A glycine, the one residue without a side chain, lay exposed on a helix at the binding site of the target, an Hpt domain-containing protein from Dyella. The binder was a nanobody, with binding loops CDR1, CDR2 and CDR3.

Target sequence: MRPVPAHRSSLIHSAEAREIFISGCEADLKVIRRAQRSRDKDSLFRRLHALRGALIVFGETETAVLCEHAEEDLRRHSVSTCAATLRHFEEAIRAVIEIYKRCHGCDGARRRDQQTGRDRL

Starting nanobody: QVQLQESGGGLVQAGGSLRLSCAASGNIFSINFMGWYRQAPGKERELVAGIFDNGNKIYADSVKGRFTISRDNAKNTVYLQMNSLKPEDTAVYYCAVLGTLPDDPYGWYNYWGQGTQVTVSS

Modelled complex:
Amino acid sequence: MRPVPAHRSSLIHSAEAREIFISGCEADLKVIRRAQRSRDKDSLFRRLHALRGALIVFGETETAVLCEHAEEDLRRHSVSTCAATLRHFEEAIRAVIEIYKRCHGCDGARRRDQQTGRDRL
Amino acid sequence: QVQLQESGGGLVQAGGSLRLSCAASGNIFSINFMGWYRQAPGKERELVAGIFDNGNKIYADSVKGRFTISRDNAKNTVYLQMNSLKPEDTAVYYCAVLGTLPDDPYGWYNYWGQGTQVTVSS
């Protein structure tokens, strides 16, 4: 079984895909924080699980593993007990969001030909 | 056990249209993403279009405006309407699904179709 094969670098060069990733992750993080404050374990778990699916689709494998650890932690412990694990995940995904925001300015159509090959990013 | 059945490929003249469909069947619990990838000879497989559970759609820049993805949730089926086809769209097109299973609702599983050939002649 292979993950969705689109590599992070491929999707990171599509402006539409970057915008969908960024806005989706930021919206999910707001819901996650609200669920933490209200100790709504079920809502928190469901949002993390959906977000991990999106991370897999975008090829963000390392961040998806951290998300899975947070999901596992929540299955075993209270929301307040999982605060450190959740913070660690939040820090990781915010770092990825920043990479997508600073995407190097590479829109797919212009970037593919002008900077071809392998522009560093 | 989950199976994907693709249909709709074939040979078409440049400027023509094709509609691909992919039905997911079997013991699948929920679907996060359904999409189409393609692979031309000598090239890597690339995302063409996809649709997430929340309805968000993504398209490769090379097909935006010409291809439309849609989904029928009742049938667990995704469609790709391909208009204004060009010779460079020639490839094997693969359906892909990311979903969960009833006995493992916490896991994400990738499933792939066998691929369907699309050939666009000039």

None of these binders was made or assayed, so all structures and binding effects were computed. Residues are numbered sequentially along each chain, not by an antibody scheme. Every change was to the nanobody, and each mutant was built on and compared with the reference, the best design up to that point.

## Mutant 1: positions 56, 58, 108 and 110

The changes were asparagine 56 to tyrosine, isoleucine 58 to tryptophan, tryptophan 108 to threonine and asparagine 110 to methionine. Neither asparagine had a steady contact. Ile58 touched target Ile20, while Trp108 lay against target His49, Arg52, Gly53 and Ile56 and hydrogen-bonded to the His49 backbone.

With these changes, predicted affinity fell sharply, and no reliable pose emerged. Losing the broad Trp108 ring was a plausible cause, though not an isolated one.

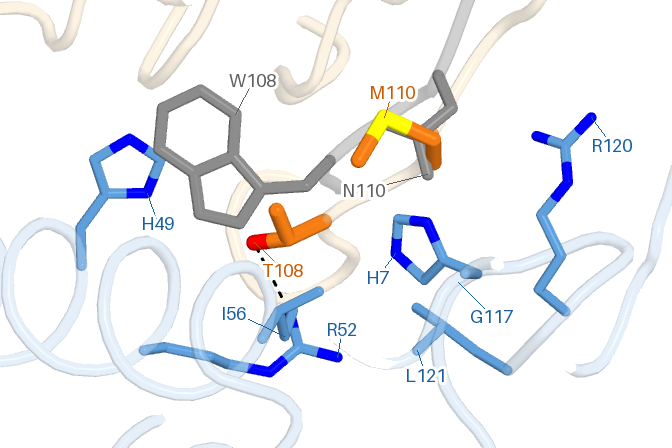
Tryptophan 108 to threonine and asparagine 110 to methionine near target His7, His49, Arg52 and Ile56, with old side chains gray, new ones orange and target residues blue. The close-ups each come from a single predicted structure, whose polar contacts are dashed; the text goes by what most predictions agree on, which may be fewer bonds.

## Mutant 2: position 52

Phenylalanine 52 to leucine altered a CDR2 residue resting on target Ala54, Val57 and Phe58. The expectation from the model was weaker binding. The pose shifted and Leu52 reached only Val57, suggesting that it could not cover this hydrophobic patch as the ring had.

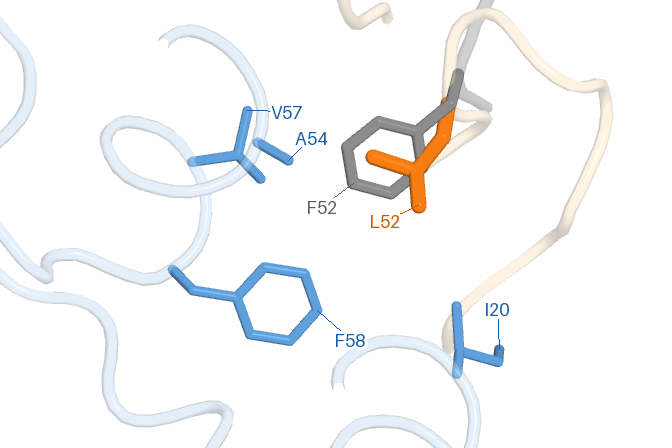
Phenylalanine 52 to leucine beside target Ala54, Val57 and Phe58.

## Mutant 3: positions 32, 52, 57 and 106

This mutant combined asparagine 32 to glycine, phenylalanine 52 to valine, lysine 57 to threonine and tyrosine 106 to leucine. On the target, Asn32 touched Gly53 and bonded to the Ala50 backbone, Phe52 covered its patch, Lys57 grazed Ile20, and Tyr106 leaned on Phe45 and Arg75.

The combination greatly weakened predicted binding and left the pose uncertain. Shrinking several contacting side chains at once probably removed too much packing.

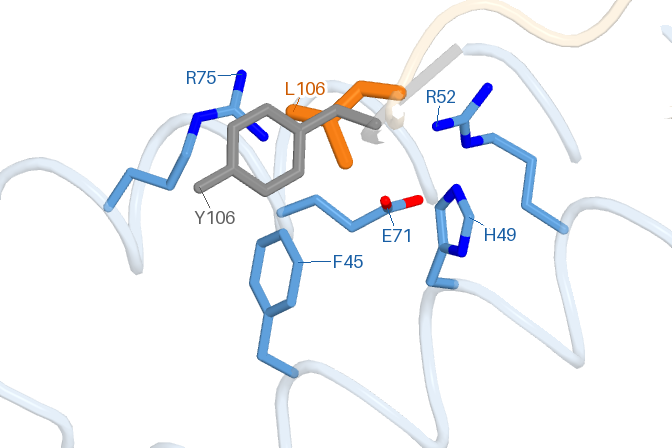
Tyrosine 106 to leucine near target Phe45, His49, Arg52 and Arg75, with the mutant overlaid on the reference pose.

## Mutant 4: positions 33, 52, 56 and 110

Phenylalanine 33 to tyrosine and phenylalanine 52 to arginine accompanied asparagine 56 to tyrosine and asparagine 110 to glycine. Both phenylalanines touched target Val57, whereas the asparagines had no regular partner.

When these were introduced, the model showed far looser binding and no trustworthy pose. A charged arginine may have suited the hydrophobic patch poorly, but the other changes could have contributed.

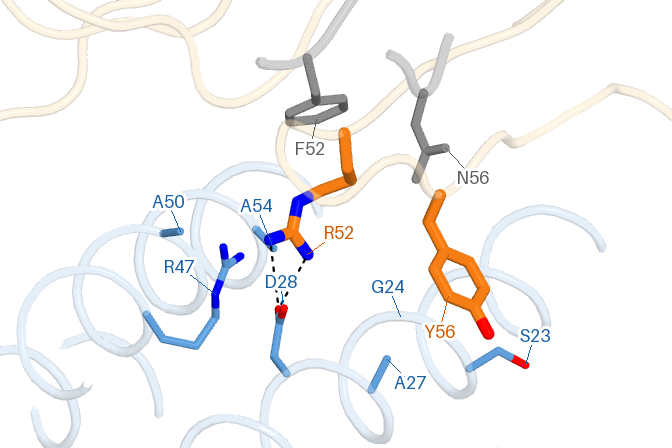
Phenylalanine 52 to arginine and asparagine 56 to tyrosine near target Ser23, Asp28, Arg47 and Ala54.

## Mutant 5: positions 98 and 110

In CDR3, leucine 98 to phenylalanine was paired with asparagine 110 to glutamine. Leu98 sat on target Gly53 and Ile56, and Asn110 was unengaged.

For this pair, computed affinity decreased. In a shifted pose, Phe98 met target Val57 and Gln110 only brushed target Arg2, Pro3 and Ile56. Binder Asn32 lost its contacts and Phe52 left target Phe58, perhaps because the bulkier ring displaced its neighbours.

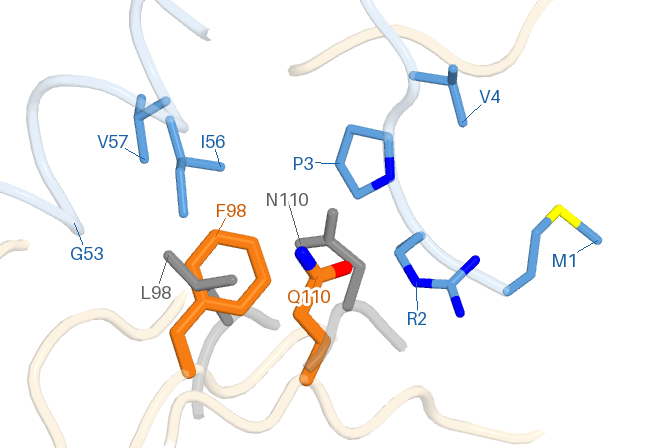
Leucine 98 to phenylalanine and asparagine 110 to glutamine near target Arg2, Pro3, Gly53, Ile56 and Val57.

## Mutant 6: position 108

Tryptophan 108 to histidine replaced the ring covering target His49, Arg52, Gly53 and Ile56. The best estimate was that binding stayed about the same.

Although the pose moved, His108 kept that packing and the His49 backbone bond, adding one to the Gly53 backbone. Binder Ile58 also reached target Leu11, and binder Gly107 bonded to His49. A smaller ring able to donate hydrogen bonds apparently sufficed, but the reference kept tryptophan.

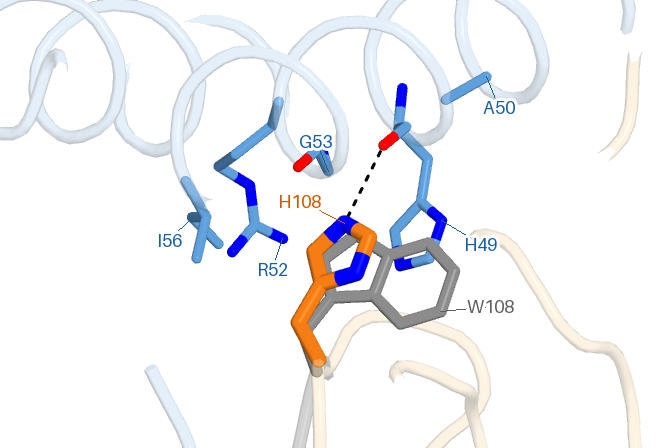
Tryptophan 108 to histidine among target His49, Arg52, Gly53 and Ile56.

## Mutant 7: positions 59 and 110

Tyrosine 59 to histidine came with asparagine 110 to arginine. Tyr59 skimmed target Ser14 and Glu16, and Asn110 held nothing steadily. The pair improved predicted binding and became the reference.

The pose shifted, and His59 hydrogen-bonded to Ser14 and Glu16 through its backbone and to Glu16 through its side chain. Arg110 bonded to the target backbone at Val4, His7 and Ile56. These bonds, not separable by change, seemingly outweighed a lost salt bridge between binder Lys64 and Glu16.

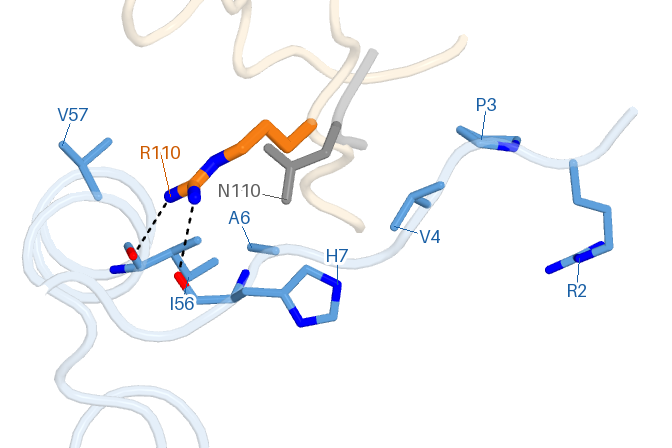
Asparagine 110 to arginine near target Val4, His7 and Ile56.

## Mutant 8: position 58

Isoleucine 58 to tryptophan enlarged a CDR2 residue that now touched target Leu11 and Ile20. If this change was made alone, predicted affinity dropped. Trp58 kept both partners and added target Glu16 and Ala17, so the contacts did not explain the decline.

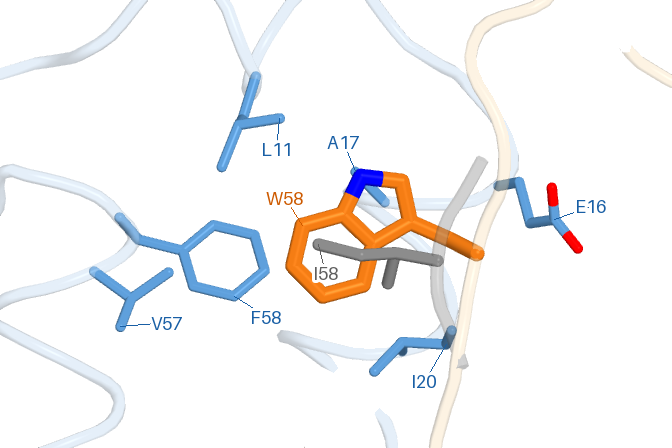
Isoleucine 58 to tryptophan beside target Leu11, Glu16, Ala17 and Ile20.

## Mutant 9: positions 56 and 98

Asparagine 56 to threonine joined leucine 98 to phenylalanine. Asn56 grazed target Ile20, and Leu98 lay on target Gly53 and Ile56. The model's estimate was that binding weakened.

Thr56 settled against Ile20, while Phe98 exchanged Gly53 for target Val57. Binder Asn32 again lost its hold, as in mutant 5, which pointed to the shared phenylalanine.

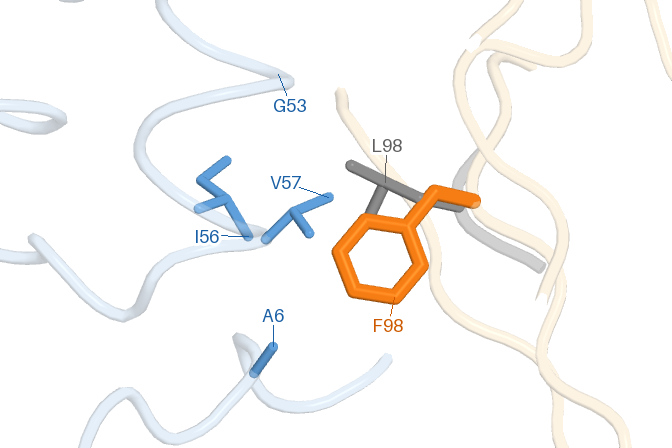
Leucine 98 to phenylalanine near target Gly53, Ile56 and Val57.

## Mutant 10: positions 101 and 106

The changes were leucine 101 to valine and tyrosine 106 to glycine. Leu101 had no lasting contact, whereas Tyr106 packed against target Phe45 and Arg75 and bonded through its backbone to target His49 and Arg52.

Together they weakened computed binding. Gly106 kept the backbone bonds and Val101 remained unengaged, so the missing ring was the likelier cause.

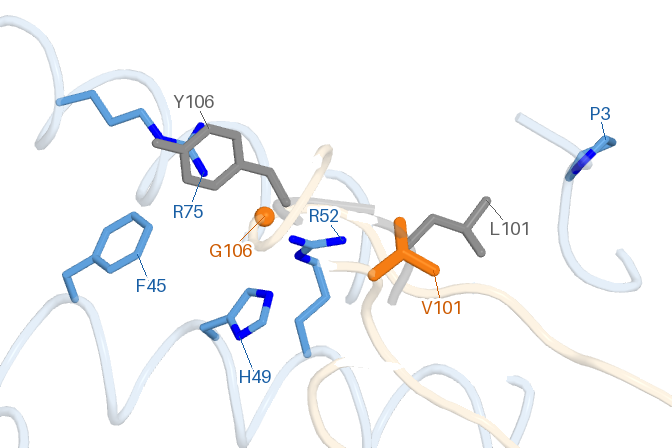
Tyrosine 106 to glycine and leucine 101 to valine, with target Phe45, His49, Arg52 and Arg75.

## Mutant 11: position 33

Phenylalanine 33 to glycine removed a CDR1 ring that touched target Val57. Once it was introduced, modelled binding was much looser, with no dependable pose. So large an effect suggested that the ring also braced the binder's loops, or that glycine made CDR1 too flexible.

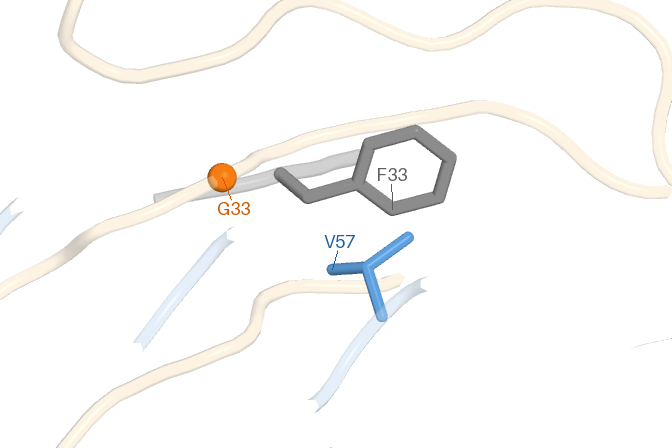
Phenylalanine 33 to glycine beside target Val57.

## Mutant 12: positions 33 and 108

Phenylalanine 33 to tyrosine was combined with tryptophan 108 to lysine. The original rings covered target Val57 and the surface around target Gly53, respectively. With both changes, predicted affinity fell steeply.

Tyr33 still touched Val57, but the pose moved and binder Asn32 lost its contacts. Lys108 gave up target His49 and Gly53 and brought a positive charge close to target Arg52. Repulsion and lost packing were likely reasons, although the tyrosine could not be cleared.

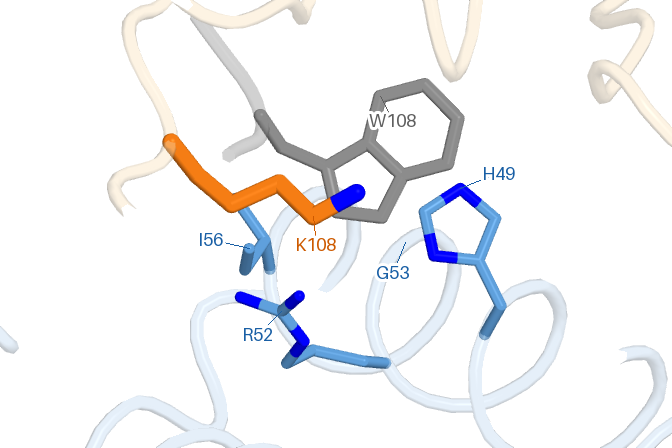
Tryptophan 108 to lysine near target His49, Arg52, Gly53 and Ile56.

## Mutant 13: position 109

Tyrosine 109 to methionine altered a CDR3 residue resting on target Pro3. The forecast was essentially unchanged binding. Met109 found no steady partner, implying that the Pro3 contact mattered little, and the change was not kept.

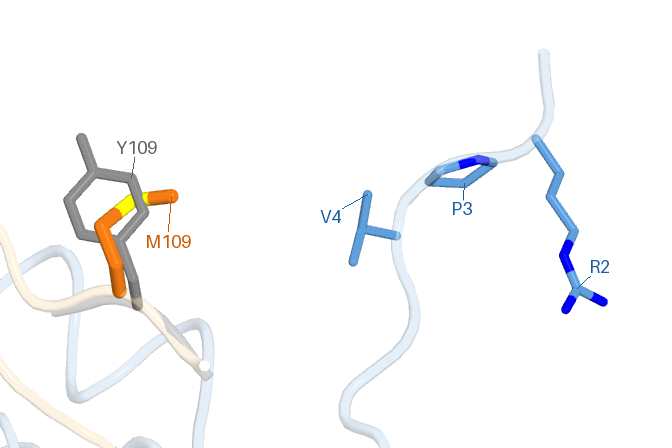
Tyrosine 109 to methionine near target Arg2, Pro3 and Val4.

## Mutant 14: position 32

Asparagine 32 to phenylalanine replaced the CDR1 residue that touched target Gly53 and bonded to the target Ala50 backbone. It improved predicted binding and was carried into the reference.

Phe32 spread over target Gly53, Ala54 and Val57, although binder Phe52 left Ala54 and binder Ile58 left target Ile20. Glycine and alanine leave a helix face open, and covering it with a flat ring was probably worth more than the hydrogen bond.

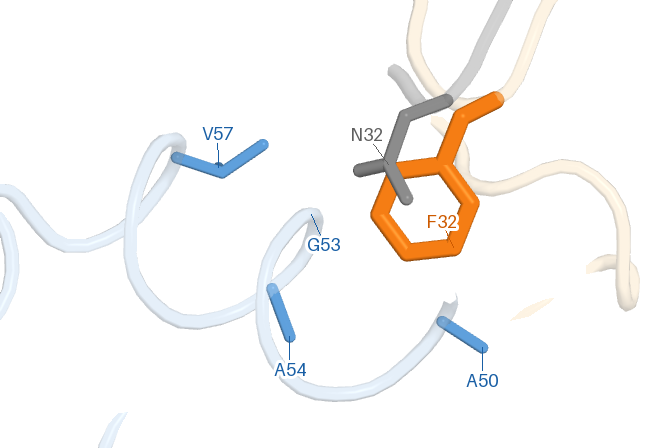
Asparagine 32 to phenylalanine beside target Ala50, Gly53, Ala54 and Val57.

## Mutant 15: positions 57 and 107

Lysine 57 to proline accompanied glycine 107 to aspartate. Lys57 lightly touched target Glu16 and Ile20, and Gly107 grazed target His49. On introducing them, the model showed far looser binding.

Pro57 kept the faint contacts, while Asp107 approached the like charge of target Glu68. Repulsion may have been responsible, as may backbone strain from gaining proline or losing glycine.

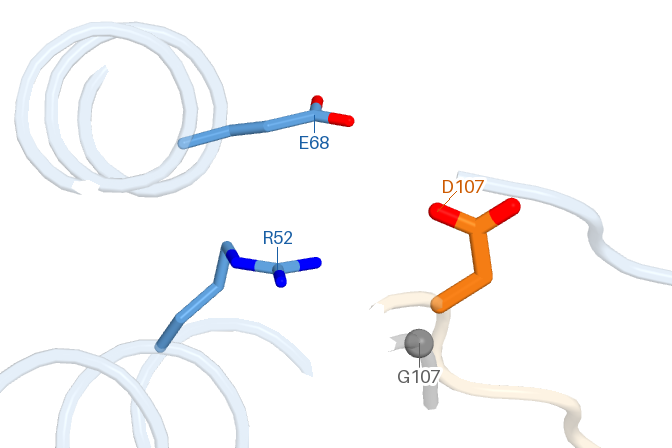
Glycine 107 to aspartate near target Arg52 and Glu68.

## Mutant 16: positions 56 and 103

Asparagine 56 to isoleucine was paired with aspartate 103 to glutamate. Asn56 skimmed target Ile20, and Asp103 had no steady partner. In this case, predicted affinity held about level, and the reference stood.

Glu103 stayed unengaged. Binder Ile56 and Ile58 packed against Ile20, and binder Asp61 bonded to target Ser14. Offsetting this, perhaps, target Phe58 lost binder Phe52, target Ala17 lost Ile58, and target Glu16 lost its bond to the binder's His59 side chain.

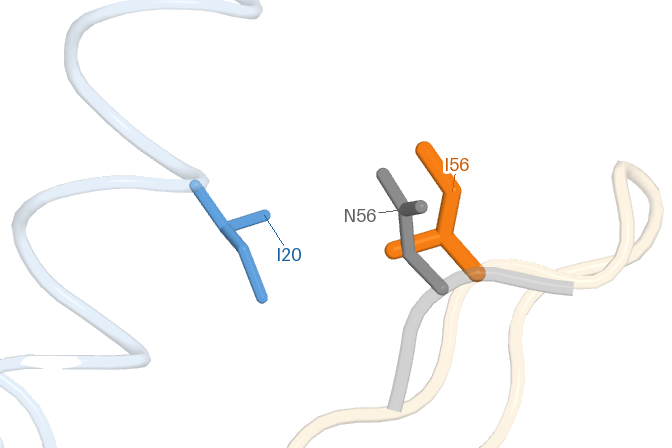
Asparagine 56 to isoleucine beside target Ile20.

## Mutant 17: positions 56, 58, 99 and 103

Asparagine 56 to isoleucine and aspartate 103 to glutamate returned, alongside isoleucine 58 to leucine and glycine 99 to valine. Asn56 grazed target Ile20, Ile58 touched target Leu11 and Ala17, and Gly99 and Asp103 were unengaged. The estimate was that binding strengthened, and all four changes were kept.

In a shifted pose, binder Ile56 met Ile20, and Leu58 lay against target Ala17, Ile20 and Phe58. Binder Phe32 gained target Ala50 and Asp61 bonded to target Ser14, while Phe52 left Phe58 and His59 lost its backbone bonds. Comparison with mutant 16 pointed to Leu58, Val99 or both. Leucine may have fitted the patch better, and valine, which made no steady contact, may have stiffened CDR3.

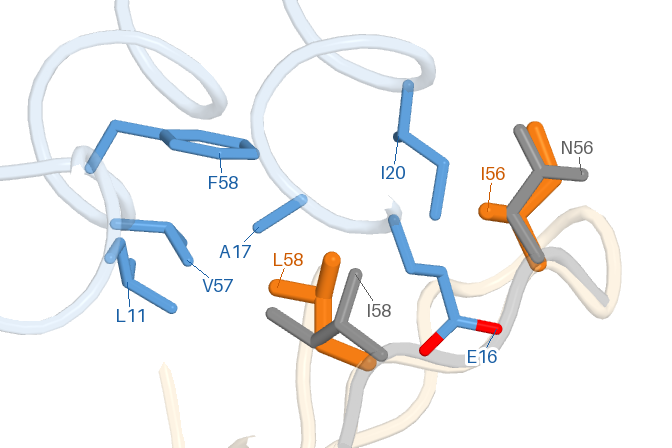
Isoleucine 58 to leucine and asparagine 56 to isoleucine near target Leu11, Ala17, Ile20 and Phe58.

## What the predictions favored

Mutant 17 was the best design, with a confidently modelled interface and far better predicted binding than the start. It carried Phe32, Ile56, Leu58, His59, Val99, Glu103 and Arg110.

Final nanobody: QVQLQESGGGLVQAGGSLRLSCAASGNIFSIFFMGWYRQAPGKERELVAGIFDNGIKLHADSVKGRFTISRDNAKNTVYLQMNSLKPEDTAVYYCAVLVTLPEDPYGWYRYWGQGTQVTVSS

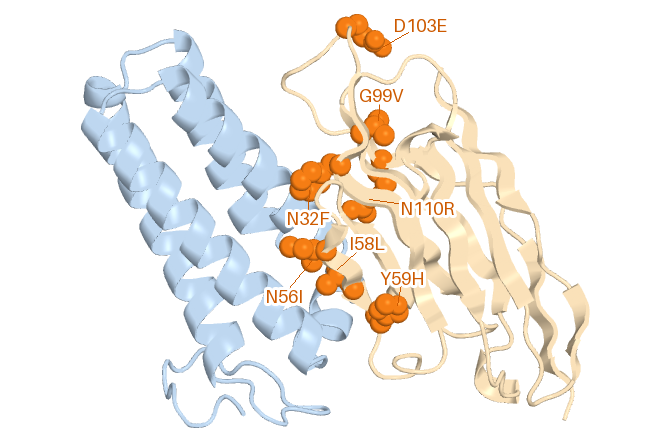
The final complex, with the target pale blue, the binder pale orange and side chains that differ from the start as orange spheres.

The predictions favored hydrophobic cover for the helix around target Gly53. That meant phenylalanine at binder positions 32, 33 and 52, leucine at 98, tyrosine at 106 against target Phe45 and Arg75, and a hydrogen-bonding ring, tryptophan or histidine, at 108. The patch around target Ile20 accepted medium aliphatic side chains at binder positions 56 and 58.

Polar contacts completed the final interface: binder Arg110 with the target Ile56 backbone, Asp61 with target Ser14, and Lys64, its salt bridge restored, with target Glu16. His59 retained no steady contact.

The predictions disfavored large rings at binder positions 58 and 98 and the loss of rings at 33, 52 and 106. With less certainty, since those changes came in pairs, they also argued against positive charge beside target Arg52 and negative charge beside target Glu68.